# Fitting a nanobody to a DUF1748 protein

A phenylalanine near the start of the target chain sits at the heart of this site, its ring surrounded by side chains from the binder's loops and framework. The target is a DUF1748-domain-containing protein from Agaricomycotina, and the binder is a nanobody (VHH).

Target sequence: MVFGRLIHFTFDALAVSTILAGVKKTTGFSPATDLIPDSSIKSITDSYLGAGTTIFDIVSGQVVTSQYFKRS

Starting nanobody: QVQLVESGGGLVQAGGSLRLSCAASGRHDSTHFMGWFRRAPGKEREFVATIDLLFGAFFYTDSVKGRFTISRDHAKNTVSLQMNSLRPEDTAVYYCAAAALDPDSPGYEYKEYWGQGTRVTVSA

This is the structural model for those sequences.
């Protein structure tokens, strides 16, 4: 696949964004994207972070209904 | 399934500009990446520029940064490559390519689609 490196970048960006969503729920802290001077890069970054939150919430819902996970 | 049609190639002197266009048509609306690759005579096909249509990110090979700009026309599902400050080394056949998720495959695998190419010749 000639797009393979870009597909890997997208996956990595989503993985990091999903981890950061969990960090936000645990600590209350989130990335300070207002410090990004380029408005286009800030917008793209916010989009990845939003997708990460969505992924986190979907996974959380599946976990709490799964017989393979238990309350700790 | 996805058809890609390039236009805008031609002959130009070094330092000149050209604008390539790629129109996408077909049954799949889940295109994730669209971009440009080029093949110079006797060389392998190389990456030039790509746009992530879902997240809006742009990617360029180093040799074209600052000279080439990829852009999207949302209304026409068209991706363009503005090529400025052209050099003889930019002479190649330029191909539009796209990567889309195939919802009919088990696991939603990416499929790649290619245009037929448009020739760009940059004379010294």
């Amino acid at each position: 696949m000639v797009f393979g490196r870009l597909i890997h970048f997208t996956f990595d960006a989503l993985a990091v964004s999903t981890i950061l969503a969990g960090v936000k729920k645990t600590t209350g802290f989130s990335p300070a994207t207002d410090l990004i001077p380029d408005s286009s890069i800030k917008s793209i970054t916010d989009s990845y972070l939003g997708a990460g939150t969505t992924i986190f919430d979907i996974v959380s819902g599946q976990v709490v209904t799964s017989q393979y996970f238990k309350r700790s | 399934q996805v058809q890609l049609v390039e236009s805008g190639g031609g002959l130009v002197q070094a330092g000149g500009s050209l604008r390539l266009s790629c129109a996408a048509s077909g049954r799949h609306d889940s295109t994730h990446f669209m971009g440009w690759f080029r093949r110079a005579p006797g060389k392998e096909r190389e990456f030039v520029a790509t746009i992530d249509l879902l997240f809006g990110a742009f990617f360029y090979t180093d040799s074209v940064k600052g000279r080439f700009t990829i852009s999207r026309d949302h209304a026409k599902n068209t991706v363009s490559l503005q090529m400025n400050s052209l050099r003889p080394e930019d002479t190649a056949v330029y191909y539009c390519a796209a990567a889309a998720l195939d919802p009919d495959s088990p696991g939603y695998e990416y499929k790649e689609y290619w245009g037929q190419g448009t020739r760009v010749t940059v004379s010294a």

Residues are numbered sequentially along each chain, without an antibody scheme. That phenylalanine, target Phe3, follows Met1 and Val2 and belongs to a mostly hydrophobic helical surface with Leu6, Ile7, Phe9 and Thr10. Another helical stretch contributes Ile44, Ser47, Tyr48 and Ala51.

All structures and effects on binding here come from a computer model's assessment of the interface, and none is measured. Each round compares a variant with the working design, the best sequence up to that point.

## Round 1: Phe59Tyr

Phe59Tyr, in CDR2, scores above the starting design and becomes the working design. The phenylalanine rests against target Leu6 and Phe9, whereas the tyrosine keeps only Leu6. Elsewhere, binder Tyr110 reaches target Phe11, binder Asp52 loses its hydrogen bond to target Tyr48, and binder Ala57 leaves target Ile44. These mixed shifts do not explain the gain.

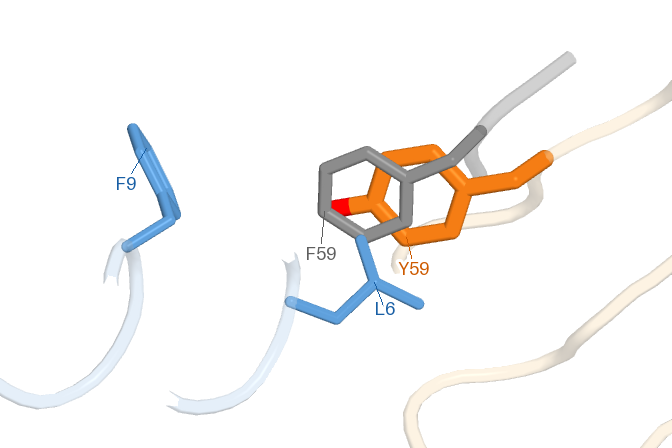
Phe59Tyr, with the old side chain in gray, the new one in orange, and target Leu6 and Phe9 in blue. Dashes in these pictures mark polar contacts in a single prediction; the description keeps to bonds found in a majority of the models.

## Round 2: Thr50Trp

With Thr50Trp in CDR2, predicted affinity is far lower. The small threonine fits against target Phe3 and Leu6, but the tryptophan variant cannot be placed reliably on the target. The likely inference is that a bulky indole has no room here.

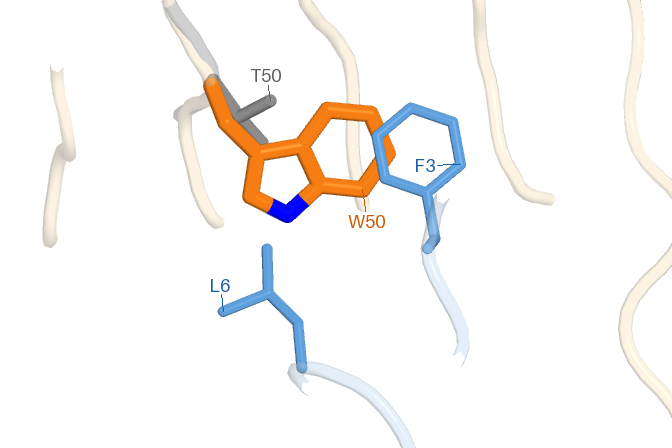
Thr50Trp laid onto the earlier design's pose, beside target Phe3 and Leu6.

## Round 3: Gly56Asp

The CDR2 change Gly56Asp scores below the working design. Glycine only grazes target Ile44, and aspartate finds no lasting partner. In the loop as it stands, the added charge may bring a cost with no interaction to repay it.

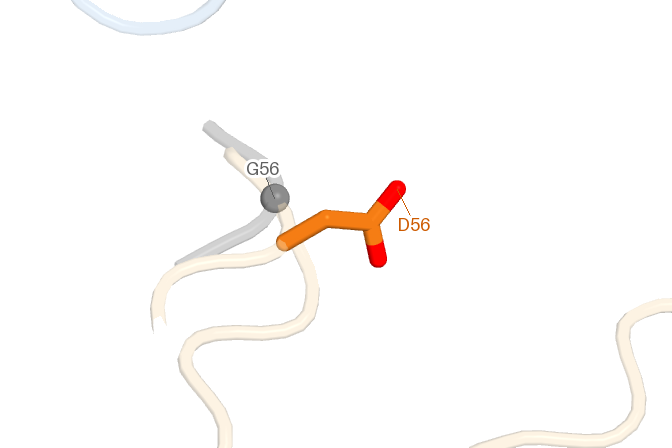
Gly56Asp, with no target residue close enough to be drawn.

## Round 4: Thr50Met

Thr50Met scores far below the working design. The threonine's fit against target Phe3 and Leu6 gives way to an uncertain binding mode. Methionine is flexible and hydrophobic, yet fares like tryptophan, which suggests that space is the constraint. Thr50 stays.

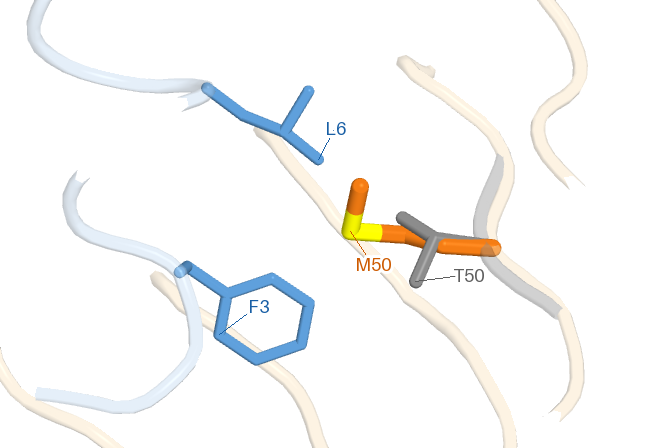
Thr50Met superimposed on the earlier pose, with target Phe3 and Leu6.

## Round 5: Asp52Leu

Predicted affinity is much lower for Asp52Leu, also in CDR2. At this stage the aspartate lies just within reach of target Thr10 and Tyr48, and the leucine variant yields no dependable complex. Both target residues carry hydroxyl groups, so a polar neighbor probably suits them better than a hydrocarbon.

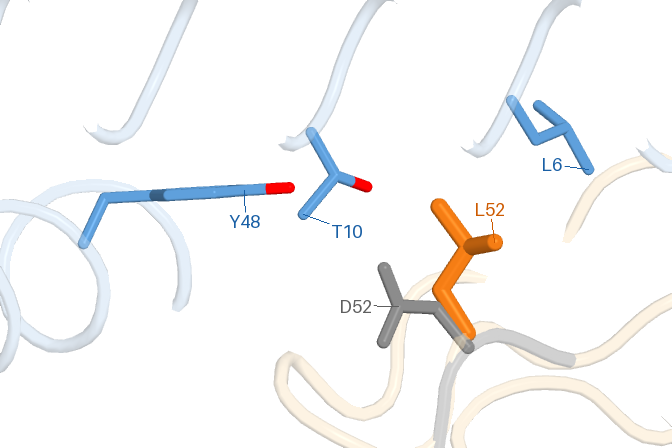
Asp52Leu laid onto the earlier pose, among target Leu6, Thr10 and Tyr48.

## Round 6: Tyr59Ile

Tyr59Ile lands far below the working design. Tyrosine leans on target Leu6, while isoleucine leaves the model unsure how the proteins meet. Since phenylalanine and tyrosine both support an interface, a flat ring may offer reach that a short, branched side chain lacks.

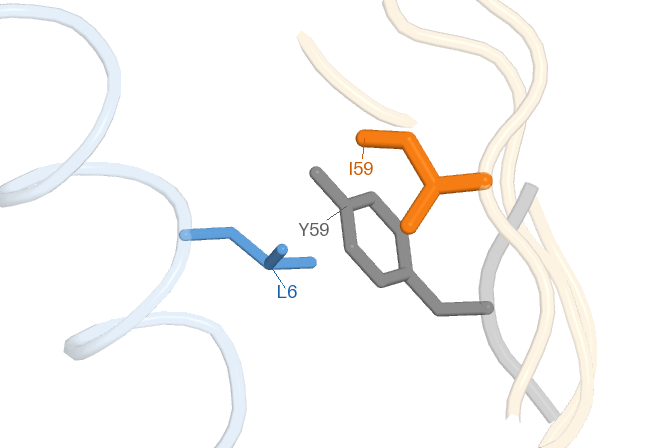
Tyr59Ile next to target Leu6.

## Round 7: Glu112Ile

In CDR3, Glu112Ile gives a far lower predicted affinity. Glutamate lies along target Met1, Val2 and Phe3 and hydrogen bonds to the backbone of Val2 and Phe3. Backbone NH groups near the start of a helix often lack partners, making a carboxylate a good match. Isoleucine cannot supply those bonds, which may be why the variant has no settled placement.

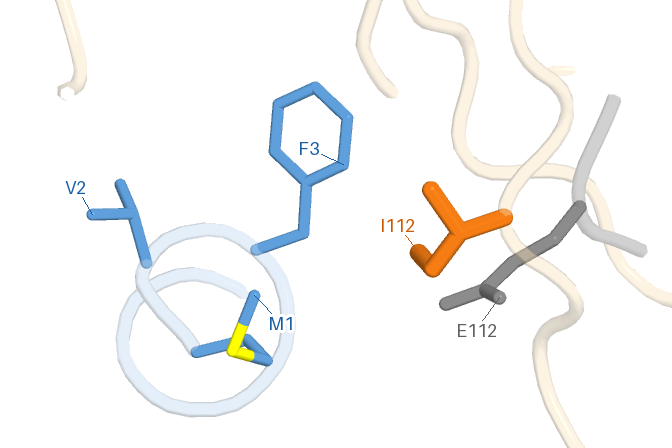
Glu112Ile with target Met1, Val2 and Phe3.

## Round 8: Phe55Val

Phe55Val, in CDR2, scores above the working design and is carried forward. Valine keeps the ring's contacts with target Ser47, Tyr48 and Ala51 and adds Leu14. Binder His32 gains target Ile7 and Phe11, and binder Asp52 forms a hydrogen bond to target Thr10. Meanwhile, binder Thr50 and Tyr110 lose target Leu6 and Phe11, respectively. The smaller side chain plausibly lets the loops settle more favorably against the helices.

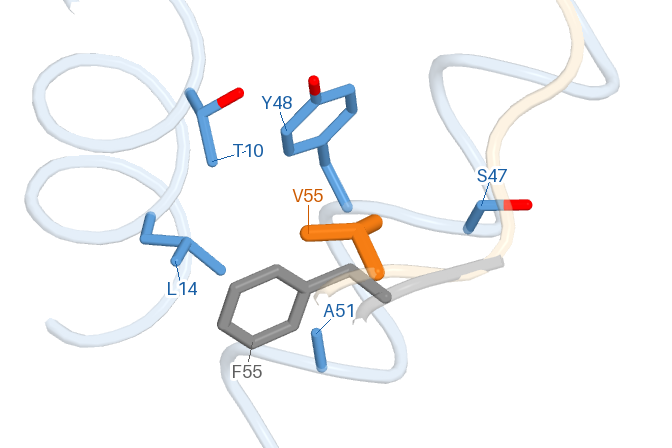
Phe55Val, with the old binder laid onto the new pose, near target Thr10, Leu14, Ser47, Tyr48 and Ala51.

## Round 9: Glu112Leu

Glu112Leu scores far below the new working design. No trustworthy arrangement replaces the glutamate's hold on target Met1, Val2 and Phe3. Leucine branches differently from isoleucine but shares its result, pointing to the missing backbone hydrogen bonds as the likely cause.

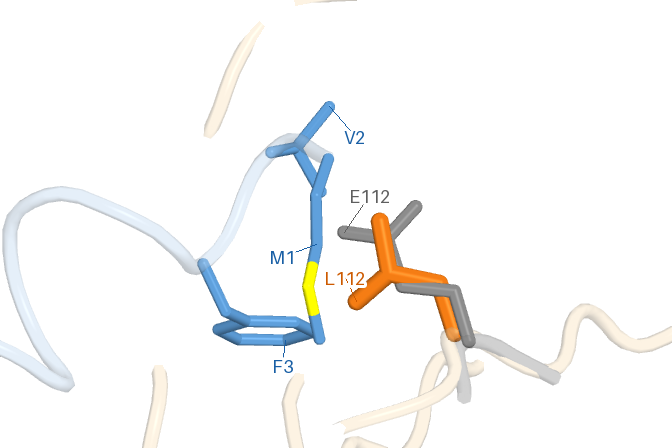
Glu112Leu overlaid on the earlier pose, with target Met1, Val2 and Phe3.

## Round 10: Ala97Gly

Predicted affinity is lower with Ala97Gly in CDR3. Alanine's methyl group presses against target Phe3, which glycine hardly reaches. Binder framework residue Trp114 picks up contact with that ring, but apparently does not make up for the missing methyl.

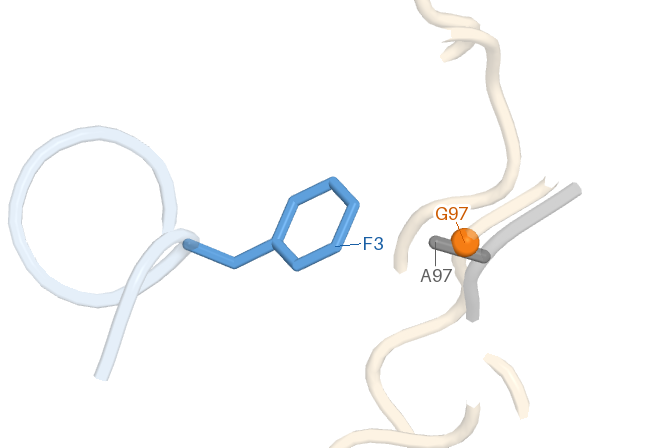
Ala97Gly beside target Phe3.

## Round 11: Ala57Gly

Ala57Gly, in CDR2, falls far below the working design. Alanine's contact with target Ile44 fades to a light touch. Binder His32 also loses target Ile7 and Phe11, and binder Leu54 loses Phe11. A glycine directly after Gly56 may loosen the loop, spreading the effect beyond the lost methyl group.

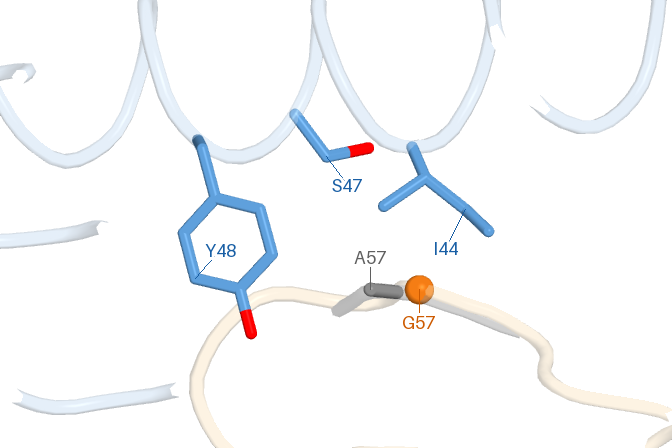
Ala57Gly with target Ile44, Ser47 and Tyr48.

## Round 12: Tyr110Phe

For Tyr110Phe in CDR3, predicted affinity is much lower. The new ring retains target Met1 and Ile7 and even adds Phe11, while binder His32 loses target Ile7 and binder Leu54 loses target Phe11. The hydroxyl may help position the loop, but it has no modelled hydrogen bond to the target, and the contacts leave the size of the drop unexplained.

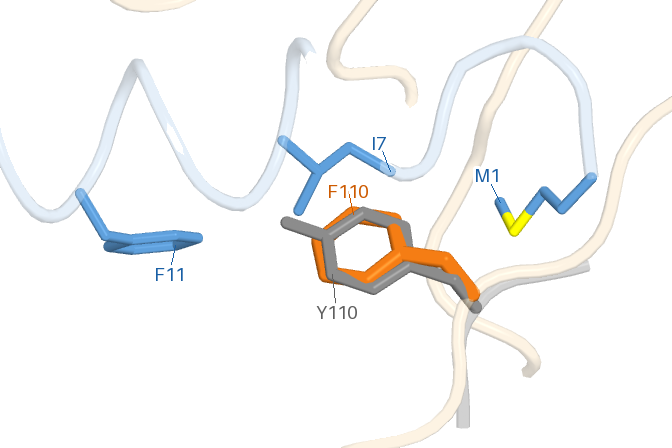
Tyr110Phe among target Met1, Ile7 and Phe11.

## Round 13: Glu112Phe

Glu112Phe scores far below the working design. Where glutamate engages target Met1, Val2 and Phe3, phenylalanine produces no convincing docked structure. An aromatic ring seems no more able than an aliphatic chain to stand in for a hydrogen bond acceptor, and Glu112 remains.

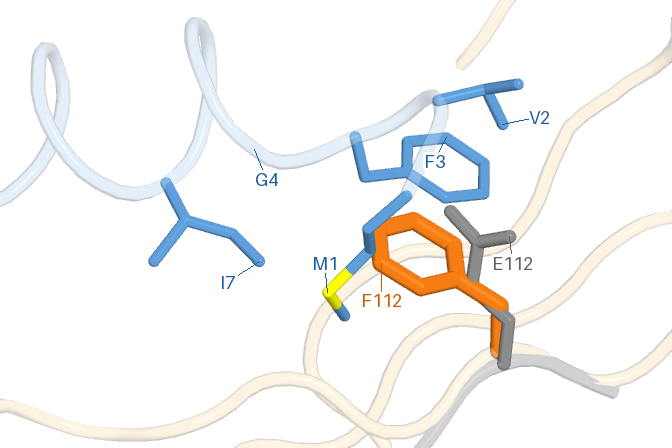
Glu112Phe laid onto the earlier pose, with target Met1, Val2, Phe3, Gly4 and Ile7.

## Round 14: Asp52Asn

Asp52Asn scores about level with the working design, which keeps its aspartate. Both side chains hydrogen bond to target Thr10 and Tyr48, suggesting that these bonds matter more than the charge. Binder His32 loses target Ile7, Thr10 and Phe11, perhaps offset by binder Phe33 gaining Thr10 and binder Tyr110 gaining Phe11.

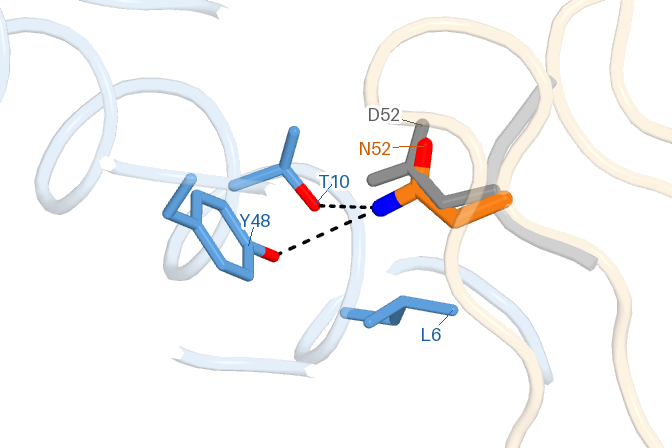
Asp52Asn near target Leu6, Thr10 and Tyr48.

## Round 15: Leu54Gly

The CDR2 change Leu54Gly makes predicted affinity far lower. Leucine lies against target Phe11, whereas glycine holds no consistent contact. Binder His32 comes away from target Ile7, Thr10 and Phe11, although binder Phe33 and Thr50 gain target Thr10 and Leu6, respectively. Lost hydrophobic surface and a more flexible backbone could both contribute.

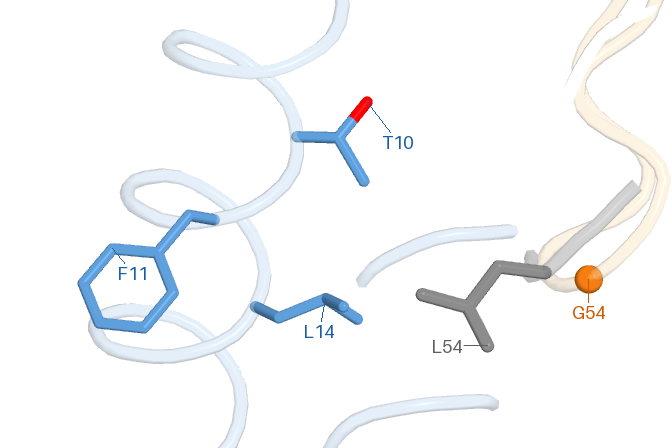
Leu54Gly with target Thr10, Phe11 and Leu14.

## Round 16: Gly56Asp

Gly56Asp, now made beside Val55, scores far above the working design and is kept. Glycine merely brushes target Ser47, while the aspartate residue forms a backbone hydrogen bond with it. Binder His32 also gains a hydrogen bond to target Thr10. Some packing goes: binder Leu54, Val55 and Ala57 lose target Phe11, Ser47 and Ile44, respectively.

The same change lowers predicted affinity in round 3, and the only sequence difference is Phe55Val. Valine presumably lets the loop sit where Asp56 becomes useful. The value of a change can depend on its neighbors.

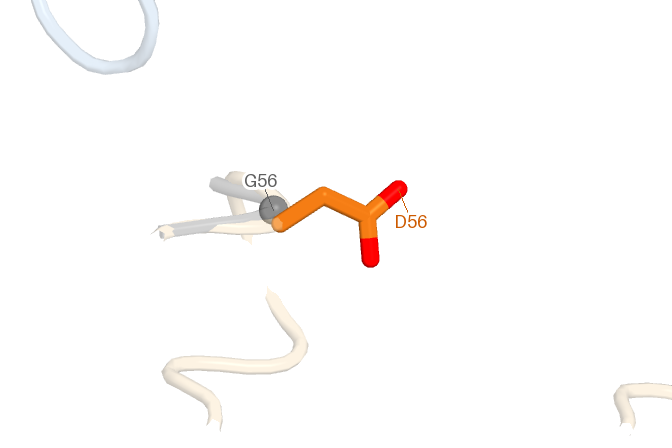
A close-up of Gly56Asp, with no target residue near enough to show.

## Round 17: Lys111Val

With Lys111Val in CDR3, predicted affinity is far lower. Either side chain only skims target Met1, so direct contact does not explain the result. Binder His32 loses its hydrogen bond to target Thr10, and binder Thr50 loses target Phe3, suggesting an indirect effect on how the nanobody sits.

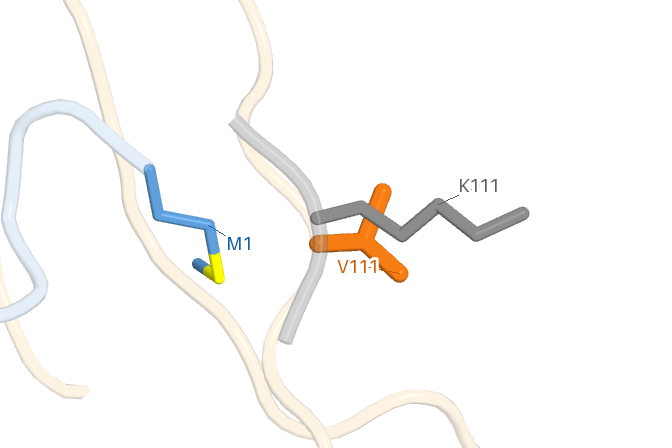
Lys111Val beside target Met1.

## Round 18: Asp52Met

Asp52Met scores far below the working design. Methionine touches target Thr10 and Phe11 but gives up the aspartate's hydrogen bonds to Thr10 and Tyr48. Binder His32 loses target Ile7 and Thr10, hydrogen bond included. Binder Phe33 gains target Thr10 and Phe11, and binder Phe47 gains target Leu6, yet this packing apparently cannot replace the polar network.

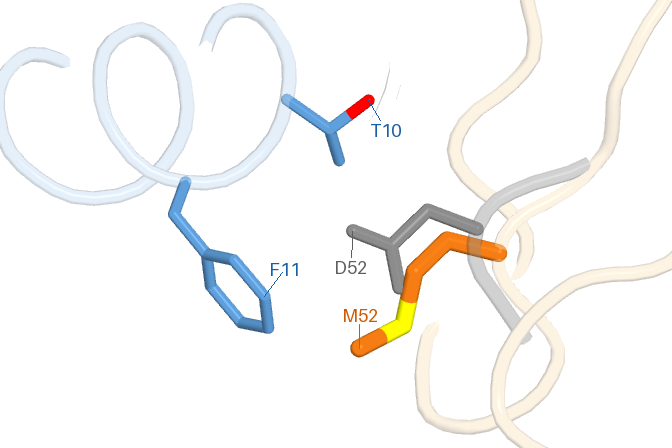
Asp52Met, with the old binder laid onto the new pose, beside target Thr10 and Phe11.

## The final design

The best design overall is that of round 16, carrying Phe59Tyr, Phe55Val and Gly56Asp. Its predicted affinity is far higher than the starting design's, and its interface is modelled with confidence.

Final nanobody: QVQLVESGGGLVQAGGSLRLSCAASGRHDSTHFMGWFRRAPGKEREFVATIDLLVDAFYYTDSVKGRFTISRDHAKNTVSLQMNSLRPEDTAVYYCAAAALDPDSPGYEYKEYWGQGTRVTVSA

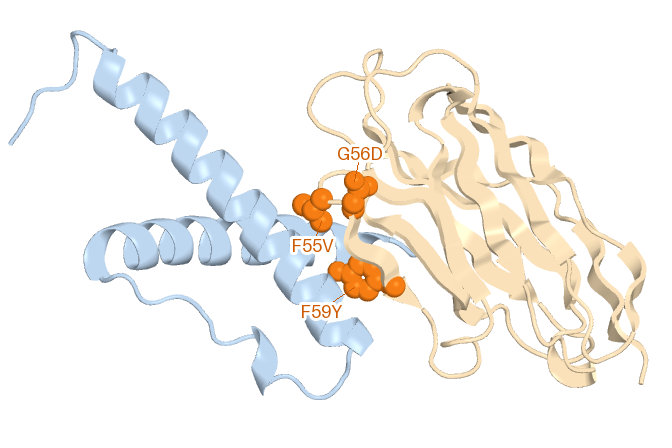
The whole final complex, with the target in pale blue, the binder in pale orange, and side chains that differ from the start as orange spheres.

## What this target wants from a binder

The predictions favor a close fit around target Phe3, built from the binder's aromatic Phe33 and Phe37 and its small Thr50, Ala97 and Ala99. Nearby, binder Trp114 covers target Val2, and binder Tyr110 covers target Met1 and Ile7.

They also favor well-placed polar groups. Binder Glu112 hydrogen bonds to the backbone of target Val2, and binder His32 to target Thr10. Aspartate or asparagine at binder position 52 serves target Thr10 and Tyr48.

Further along CDR2, the preferred pairing is a compact Val55, against target Leu14, Tyr48 and Ala51, with Asp56 beside target Ser47. In the final model, binder Ala57 rests on target Tyr48, while binder Tyr59 hydrogen bonds to it and contacts target Leu6 and Ile44.

On the binder, the predictions argue against bulk at 50, hydrophobic replacements at 52 or 112, glycine at 54, 57 or 97, and Asp56 next to Phe55. They likewise disfavor giving up the ring at 59, the hydroxyl at 110, or the lysine at 111 for valine.